Researcher: The nanobody covers a patch of helices and loops on a bacterial cysteine methyltransferase, where charged and hydrophobic side chains mix.

The target is: MTSFFERVYEIVKEIPRGSVASYGQIAFMTGAPHCARHVGWAMRRAPEELPCHRVIMADGSFARGVDGERFRSLLSAEGVTFLPDGRVDMRKNRWRGR

The starting binder is: QVQLVETGGGLVQPGGSLRLSCTASGFTFSDYNMNWVRQAPGKGLEWLSGISWFGGTTSYADSVKGRFTISRDNAKNTLYLQMNSLQPDDTAVYFCARARPHMSVGDIDGMAYWGQGTQVTVSS

In silico complex, binder last:
């Protein structure tokens, strides 16, 4: 049996450079669509090599407790675009899935 | 191997100052946010201060704000804590800790690597 955290991490590995996914999107992809908060818990313990900076809030903001300054720097280098208020432009940059 | 080694602790009189150092090895120091945490005798861990990987953003617990200053020298792989106006209540073992790459400072549960600590004793 693959644990919920393991399912989250497998999905996060697949997020392409230059794309982002929301916590709710990842929860849906695990088969547990109401577990966005639990995805957040999994991300706190994520392996360091995962592209955690590509996992953000549905509105394009960064979750509490993440290094938002680092997230912005990494996403900008990957070509992700931002709205004037500083949120990621989710319409343009959200990962479509497999 | 990730290593963090604190130095600079010791005995100091109330009102005195100490500067702690934490030398990092086994990882790219300049990629990581860093923290200072202390543990007083018989007490739990208390986060004190954190600094961003590039050194431009700092934060402090209310208990030390205005008295302690965190800094880093990425060229020397070293984190610092300047402690001024020390009081007996500052007596503790002081640790440096590395945050996970994606986590901000201040979340003790999100700190994967810790030094061995250095003792600071503030006494007459």

Modeller: The binder's CDR3 loop meets the target around R44, E48, G65 and F71, while CDR1 and CDR2 lie against target D67, E69 and R70. All structures and outcomes here are computed, with no experimental confirmation.

Researcher: Take T to I at position 57 in CDR2 and R to W at position 100 in CDR3. The threonine grazes target E69, the arginine R44, R45, A46 and E48. Is binding unaffected?

Modeller: No, predicted binding drops. The mutant has no reliable placement, so contacts cannot explain why.

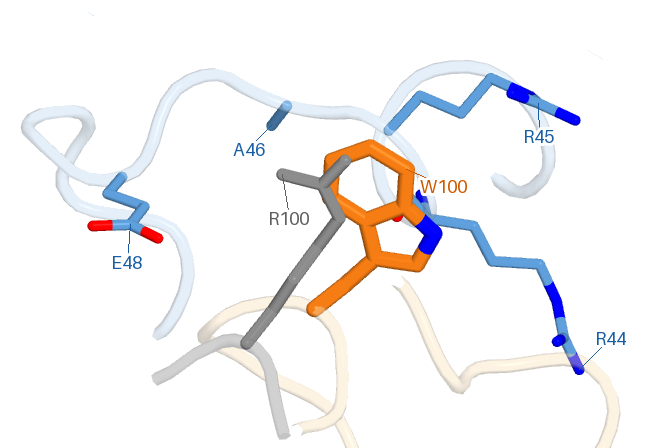
R to W at position 100 near target R44, R45, A46 and E48, with the old side chain gray, the new orange and target residues blue. Throughout, dashed lines are the polar contacts of just the one model drawn; a bond that most other predictions lack is treated as absent in the text.

Researcher: In CDR3, P101 rests on target E48 and hydrogen-bonds to R70 through its backbone, while binder S104 bonds to target G65. Is P to L at position 101 with S to A at position 104 a downgrade?

Modeller: No, a predicted lateral move, so we stay with the start. Leucine's backbone bonds to target E48 instead, as does binder Y32. Alanine keeps the backbone bond to G65, suggesting serine's hydroxyl is dispensable.

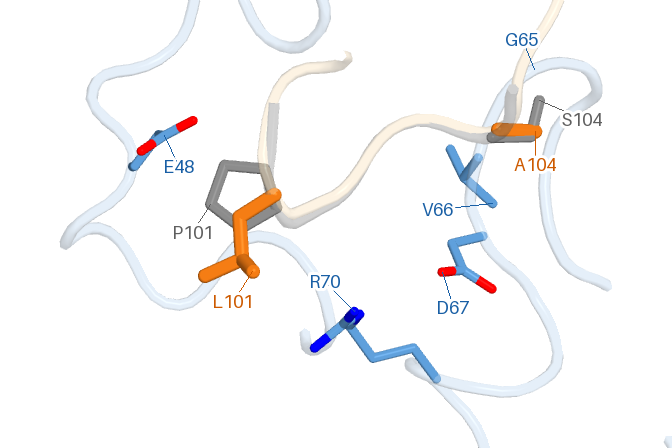
P to L at position 101 and S to A at position 104, near target E48, G65 and R70.

Researcher: Y32 in CDR1 brushes target E48 and R70. Keep or cut Y to R at position 32, with S to E at position 104 beside target G65?

Modeller: Cut; modelled binding worsens. No dependable pose emerges, and either swap could be responsible.

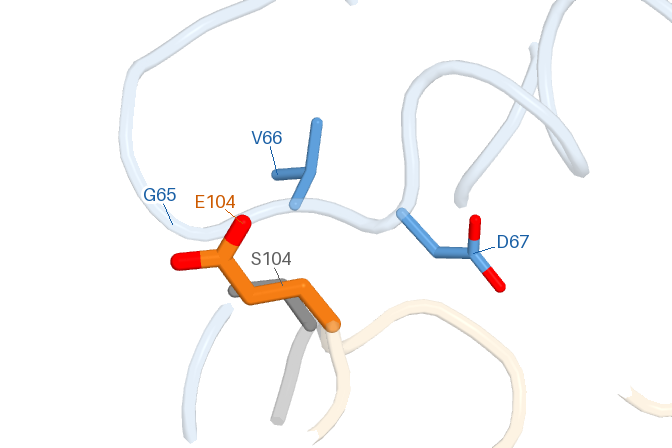
S to E at position 104, near target G65, V66 and D67.

Researcher: Binder R98 in CDR3 forms a salt bridge with target E48, which binder Y32 skims. Would Y to S at position 32 and R to W at position 98 strengthen binding?

Modeller: No, it is predicted to weaken. The pose is uncertain, but tryptophan cannot supply that charge pair, a plausible cost.

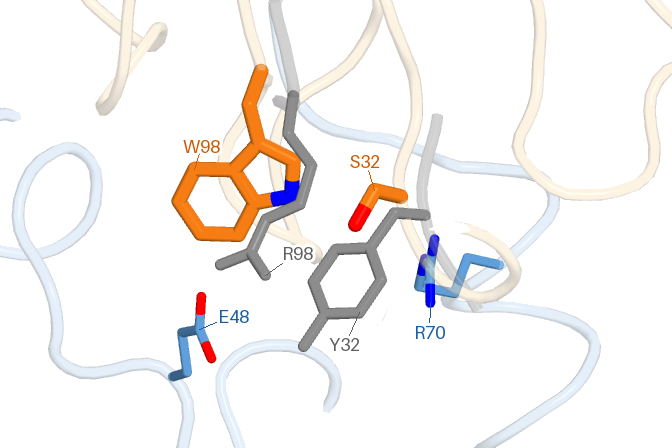
Y to S at position 32 and R to W at position 98, near target E48 and R70.

Researcher: Binder H102 nestles against target C52 and F71 and bonds to the backbones of M43 and D67. Characterise H to E at position 102 with S to N at position 104, by target G65.

Modeller: Impaired binding is predicted, with no settled pose. A carboxylate probably suits those hydrophobic neighbours poorly.

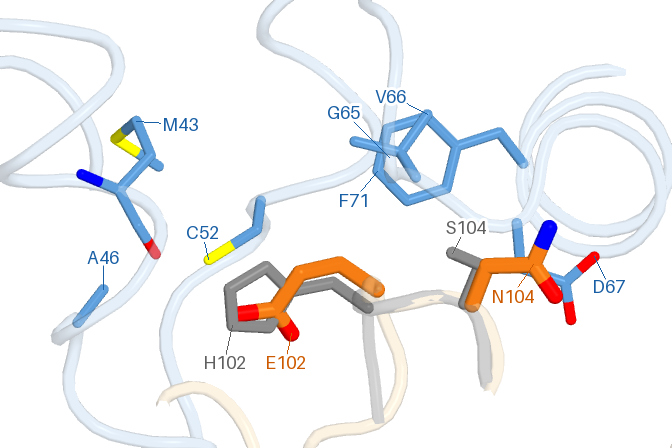
H to E at position 102 and S to N at position 104, near target C52, G65 and F71.

Researcher: Binder M103 lies against target R44 and G65, and binder D107 pairs with R44's charge. Do M to A at position 103 and D to T at position 107 leave binding unaffected?

Modeller: No, expected binding falls. The placement is unreliable, though lost packing and charge are both plausible causes.

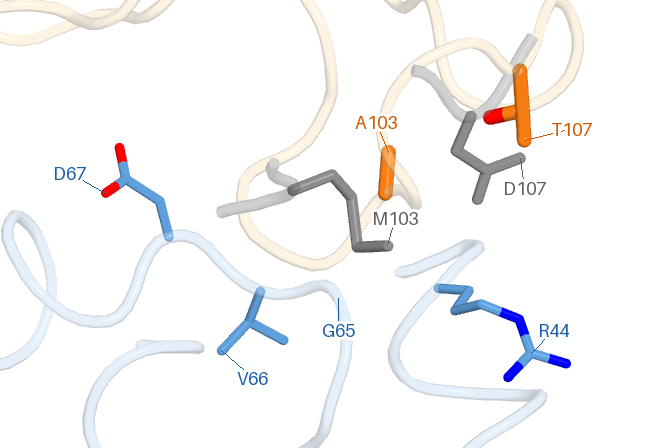
M to A at position 103 and D to T at position 107, near target R44 and G65.

Researcher: In CDR2, S52 has no steady partner and W53 leans on target R70. Is S to R at position 52 with W to S at position 53 a downgrade?

Modeller: No, a large predicted upgrade, making this the best design so far. The arginine forms salt bridges with target D67 and E69, the serine hardly reaches R70, and binder S104 loses its side-chain bond to G65. Matching the acidic patch may help, as may shedding tryptophan's bulk.

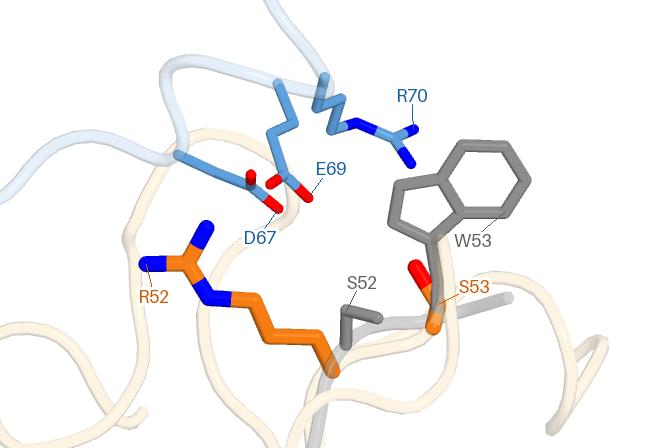
S to R at position 52 and W to S at position 53, near target D67, E69 and R70.

Researcher: Binder R100 now lies along target R45 and bonds to A46's backbone. Your call on R to F at position 100, with S to R at position 53 beside target R70?

Modeller: Cut; predicted binding worsens greatly, without a trustworthy pose. Phenylalanine's ring cannot make that bond, and the new arginine may repel R70.

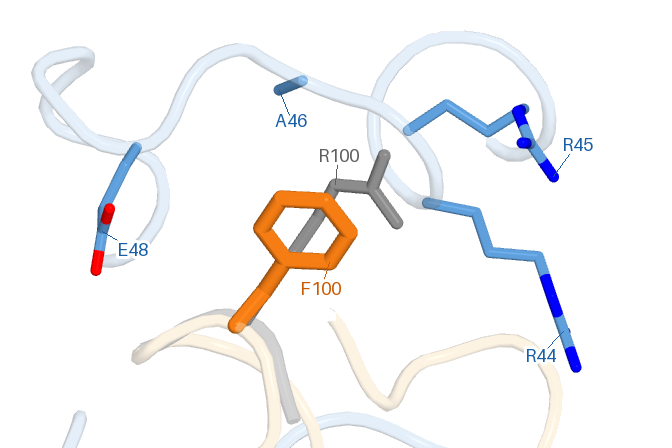
R to F at position 100, near target R44, R45, A46 and E48.

Researcher: Binder S53 and F54 only graze target R70 and E69, respectively. Would S to T at position 53 and F to W at position 54 strengthen binding?

Modeller: No, predicted binding stays about the same, and neither is kept. Threonine has no steady contact, and tryptophan's packing against E69 apparently adds little.

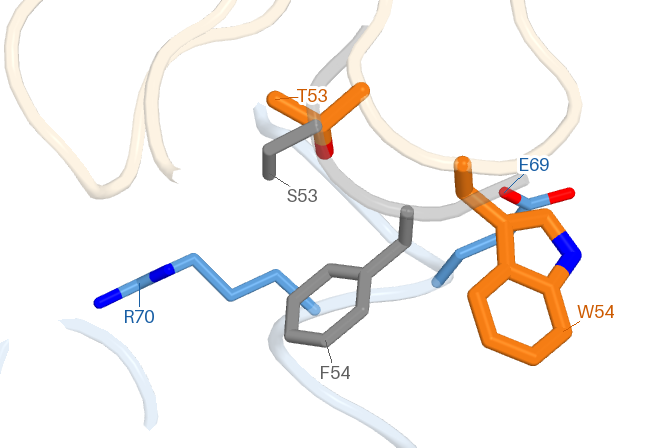
S to T at position 53 and F to W at position 54, near target E69 and R70.

Researcher: Characterise R to S at position 100 with P to L at position 101. The arginine contacts target R45 and A46, the proline E48 and R70.

Modeller: Severely impaired binding is predicted. Leucine contacts both of proline's partners, but serine only brushes E48, and binder M103 leaves target R44. Since leucine is tolerated earlier, losing arginine is the likelier cause.

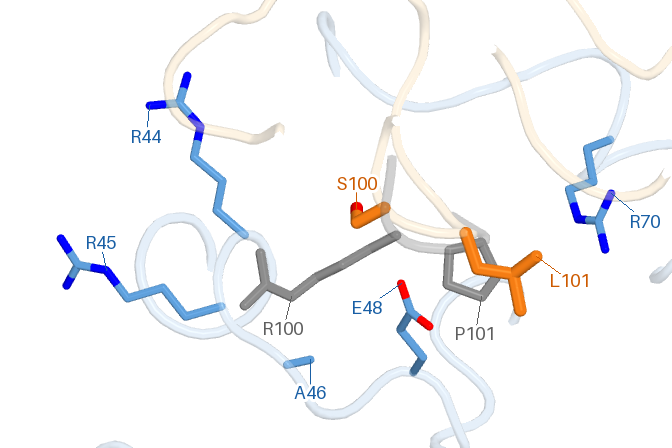
R to S at position 100 and P to L at position 101, near target R45, A46, E48 and R70.

Researcher: D109 in CDR3 has a salt bridge to target R44. Is binding unaffected by D to N at position 109, with S to T at position 53 near target R70?

Modeller: Yes, essentially, in the prediction; neither carries forward. Threonine finds no partner and asparagine just skims R44 and R45. Binder D107 may make that bridge redundant.

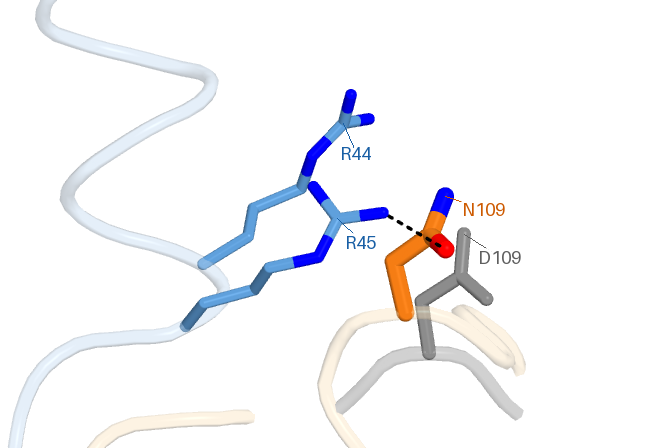
D to N at position 109, near target R44 and R45.

Researcher: Is R to S at position 52 with P to R at position 101 a downgrade? The old arginine bridges target D67 and E69, and the proline meets E48 and R70.

Modeller: No, a computed sideways step, not adopted. The bridges vanish, but binder R101 makes backbone bonds to target E48 and R70, lying against R70 despite their like charge. Binder R100 and H102 also gain packing. Either these gains compensate, or the bridges matter less than they appear to.

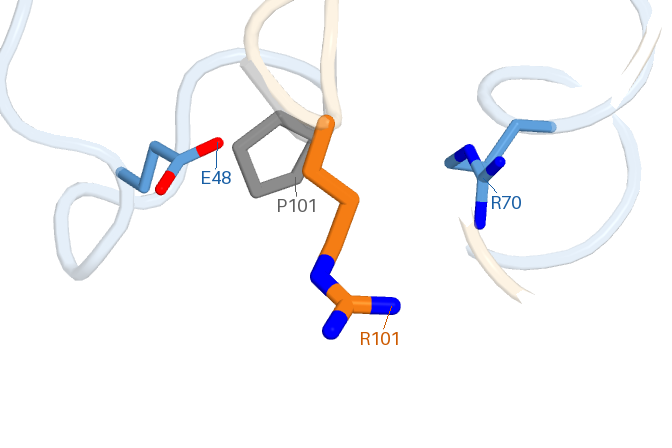
P to R at position 101, near target E48 and R70.

Researcher: Keep or cut R to A at position 52, replacing that same bridging arginine, with S to K at position 104, whose backbone bonds to target G65?

Modeller: Cut; modelled binding worsens sharply. Alanine has no steady contact, while lysine keeps the bond and presses on target G65 and V66. The lost bridges may go uncompensated here, or lysine may fit poorly.

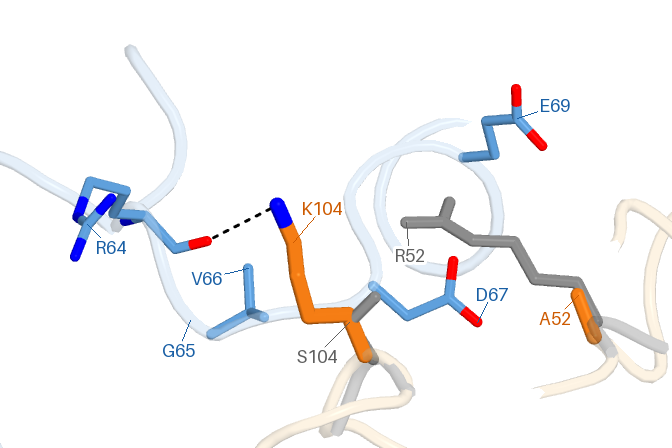
R to A at position 52 and S to K at position 104, near target G65, V66, D67 and E69.

Researcher: Binder Y32 grazes target E48, and G110 in CDR3 grazes target R44. Would Y to E at position 32 and G to T at position 110 strengthen binding?

Modeller: No, expected binding is about level, so both are left behind. Glutamate bridges to target R70, threonine meets R44, and binder Y113 engages target E48. These gains don't explain the flat result.

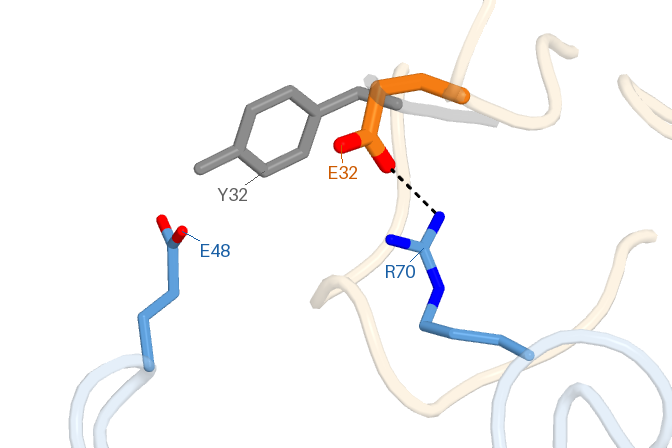
Y to E at position 32, near target E48 and R70.

Researcher: Characterise P to L at position 101 with S to N at position 104, where proline touches target E48 and R70, and serine G65.

Modeller: Improved binding is predicted, and this becomes the best design so far. Leucine packs against and makes backbone bonds to both E48 and R70, while asparagine retains the G65 bond. Binder S53 gains a bond to R70, and binder R100 and H102 add packing, though R100 loses its bond to target A46. Unlike proline, leucine has a backbone NH to donate, but it brings no gain in earlier pairings, so the combination probably matters.

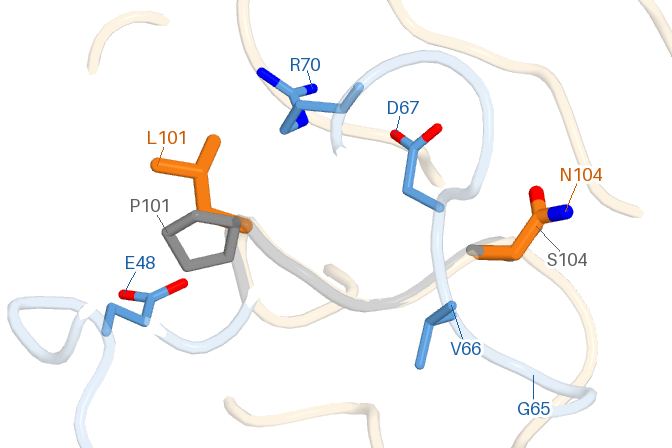
P to L at position 101 and S to N at position 104, near target E48, G65 and R70.

Researcher: Binder L101 spans target E48 and R70; binder H102 sits against target A46, C52 and F71, bonding to M43 and D67. Do L to Y at position 101 and H to F at position 102 leave binding unaffected?

Modeller: No, predicted binding rises greatly, giving a new best design so far. Tyrosine leaves R70, keeps E48, reaches target L74, and hydrogen-bonds to H53 and the backbones of L50 and C52. Phenylalanine keeps histidine's contacts except M43. Tyrosine's reach and hydroxyl, and a nonpolar ring among hydrophobic neighbours, could both contribute.

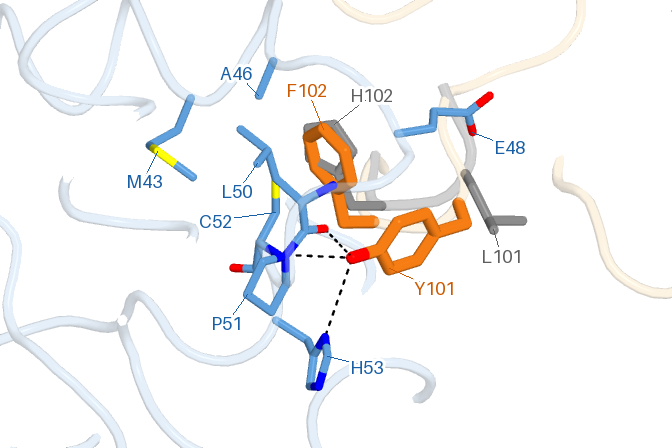
L to Y at position 101 and H to F at position 102, near target A46, E48, L50, C52 and H53.

Researcher: Binder R100 now bonds to the backbones of target R45 and A46. Is R to S at position 100 a downgrade, with F to H at position 102 against target A46, C52 and F71?

Modeller: Yes, a large predicted downgrade. Serine only skims target E48, histidine loses A46, and binder Y101 loses its bonds to target L50 and C52. Its neighbours may hold the tyrosine in place.

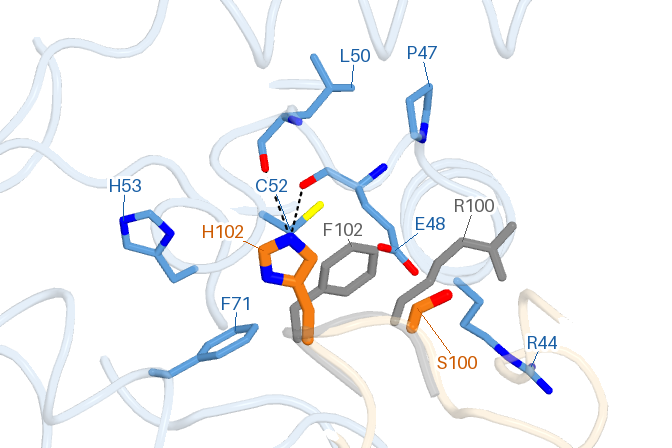
R to S at position 100 and F to H at position 102, near target E48, L50, C52 and F71.

Researcher: Binder F54 now rests on target E69 and R70. Your call on F to H at position 54 with R to Q at position 100, where arginine holds target R45, A46 and E48?

Modeller: Cut; computed binding is far worse. Histidine has no steady contact and glutamine keeps only the A46 bond. Binder Y101 loses target L50, C52 and L74, again suggesting arginine supports it, though the swaps cannot be separated.

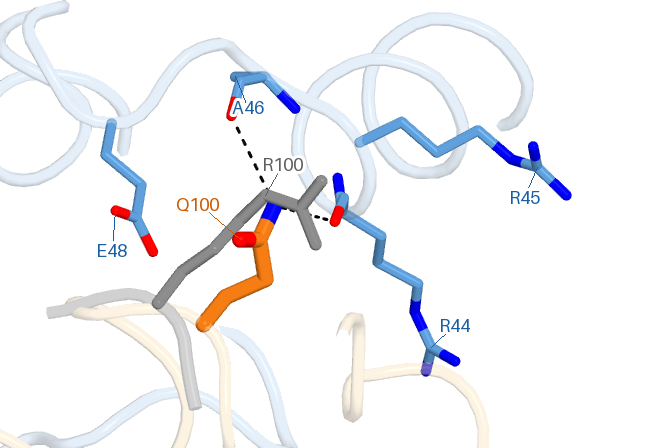
R to Q at position 100, near target R44, R45, A46 and E48.

Researcher: Which design is best overall?

Modeller: The one carrying R52, S53, Y101, F102 and N104. It has a confidently modelled interface and is predicted to bind far better than the start.

Its sequence is: QVQLVETGGGLVQPGGSLRLSCTASGFTFSDYNMNWVRQAPGKGLEWLSGIRSFGGTTSYADSVKGRFTISRDNAKNTLYLQMNSLQPDDTAVYFCARARYFMNVGDIDGMAYWGQGTQVTVSS

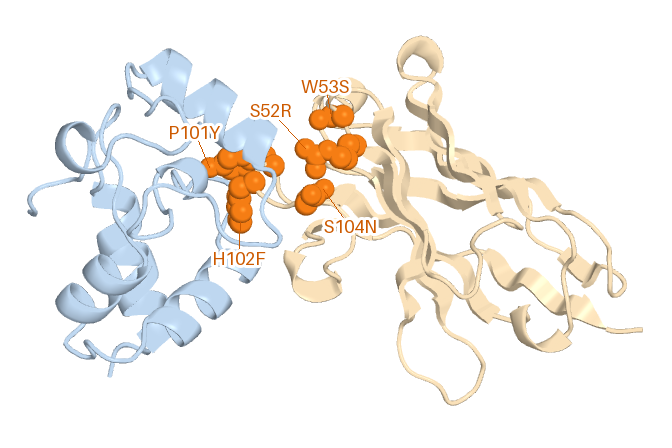
The final complex, target pale blue and binder pale orange, with side chains that differ from the start as orange spheres.

Researcher: What does this target want from a binder?

Modeller: The predictions favor a CDR3 core with arginine at 100 bonding to the target's backbone, tyrosine at 101 reaching target H53, and phenylalanine at 102 against target C52 and F71. Around it they favor complementary charges: binder R98 for target E48, binder D107 for target R44, and, less decisively, binder R52 for target D67 and E69, with a small residue at 53. Binder F54 and M103 supply packing, and position 104 bonds through its backbone, with neutral side chains faring best.

They disfavor every mutant that replaces R100, and those putting charge at 102 or 104. Extra contacts at 32, 54 and 110 bring no predicted gain. Because the swaps come in pairs, each single-position preference remains an inference.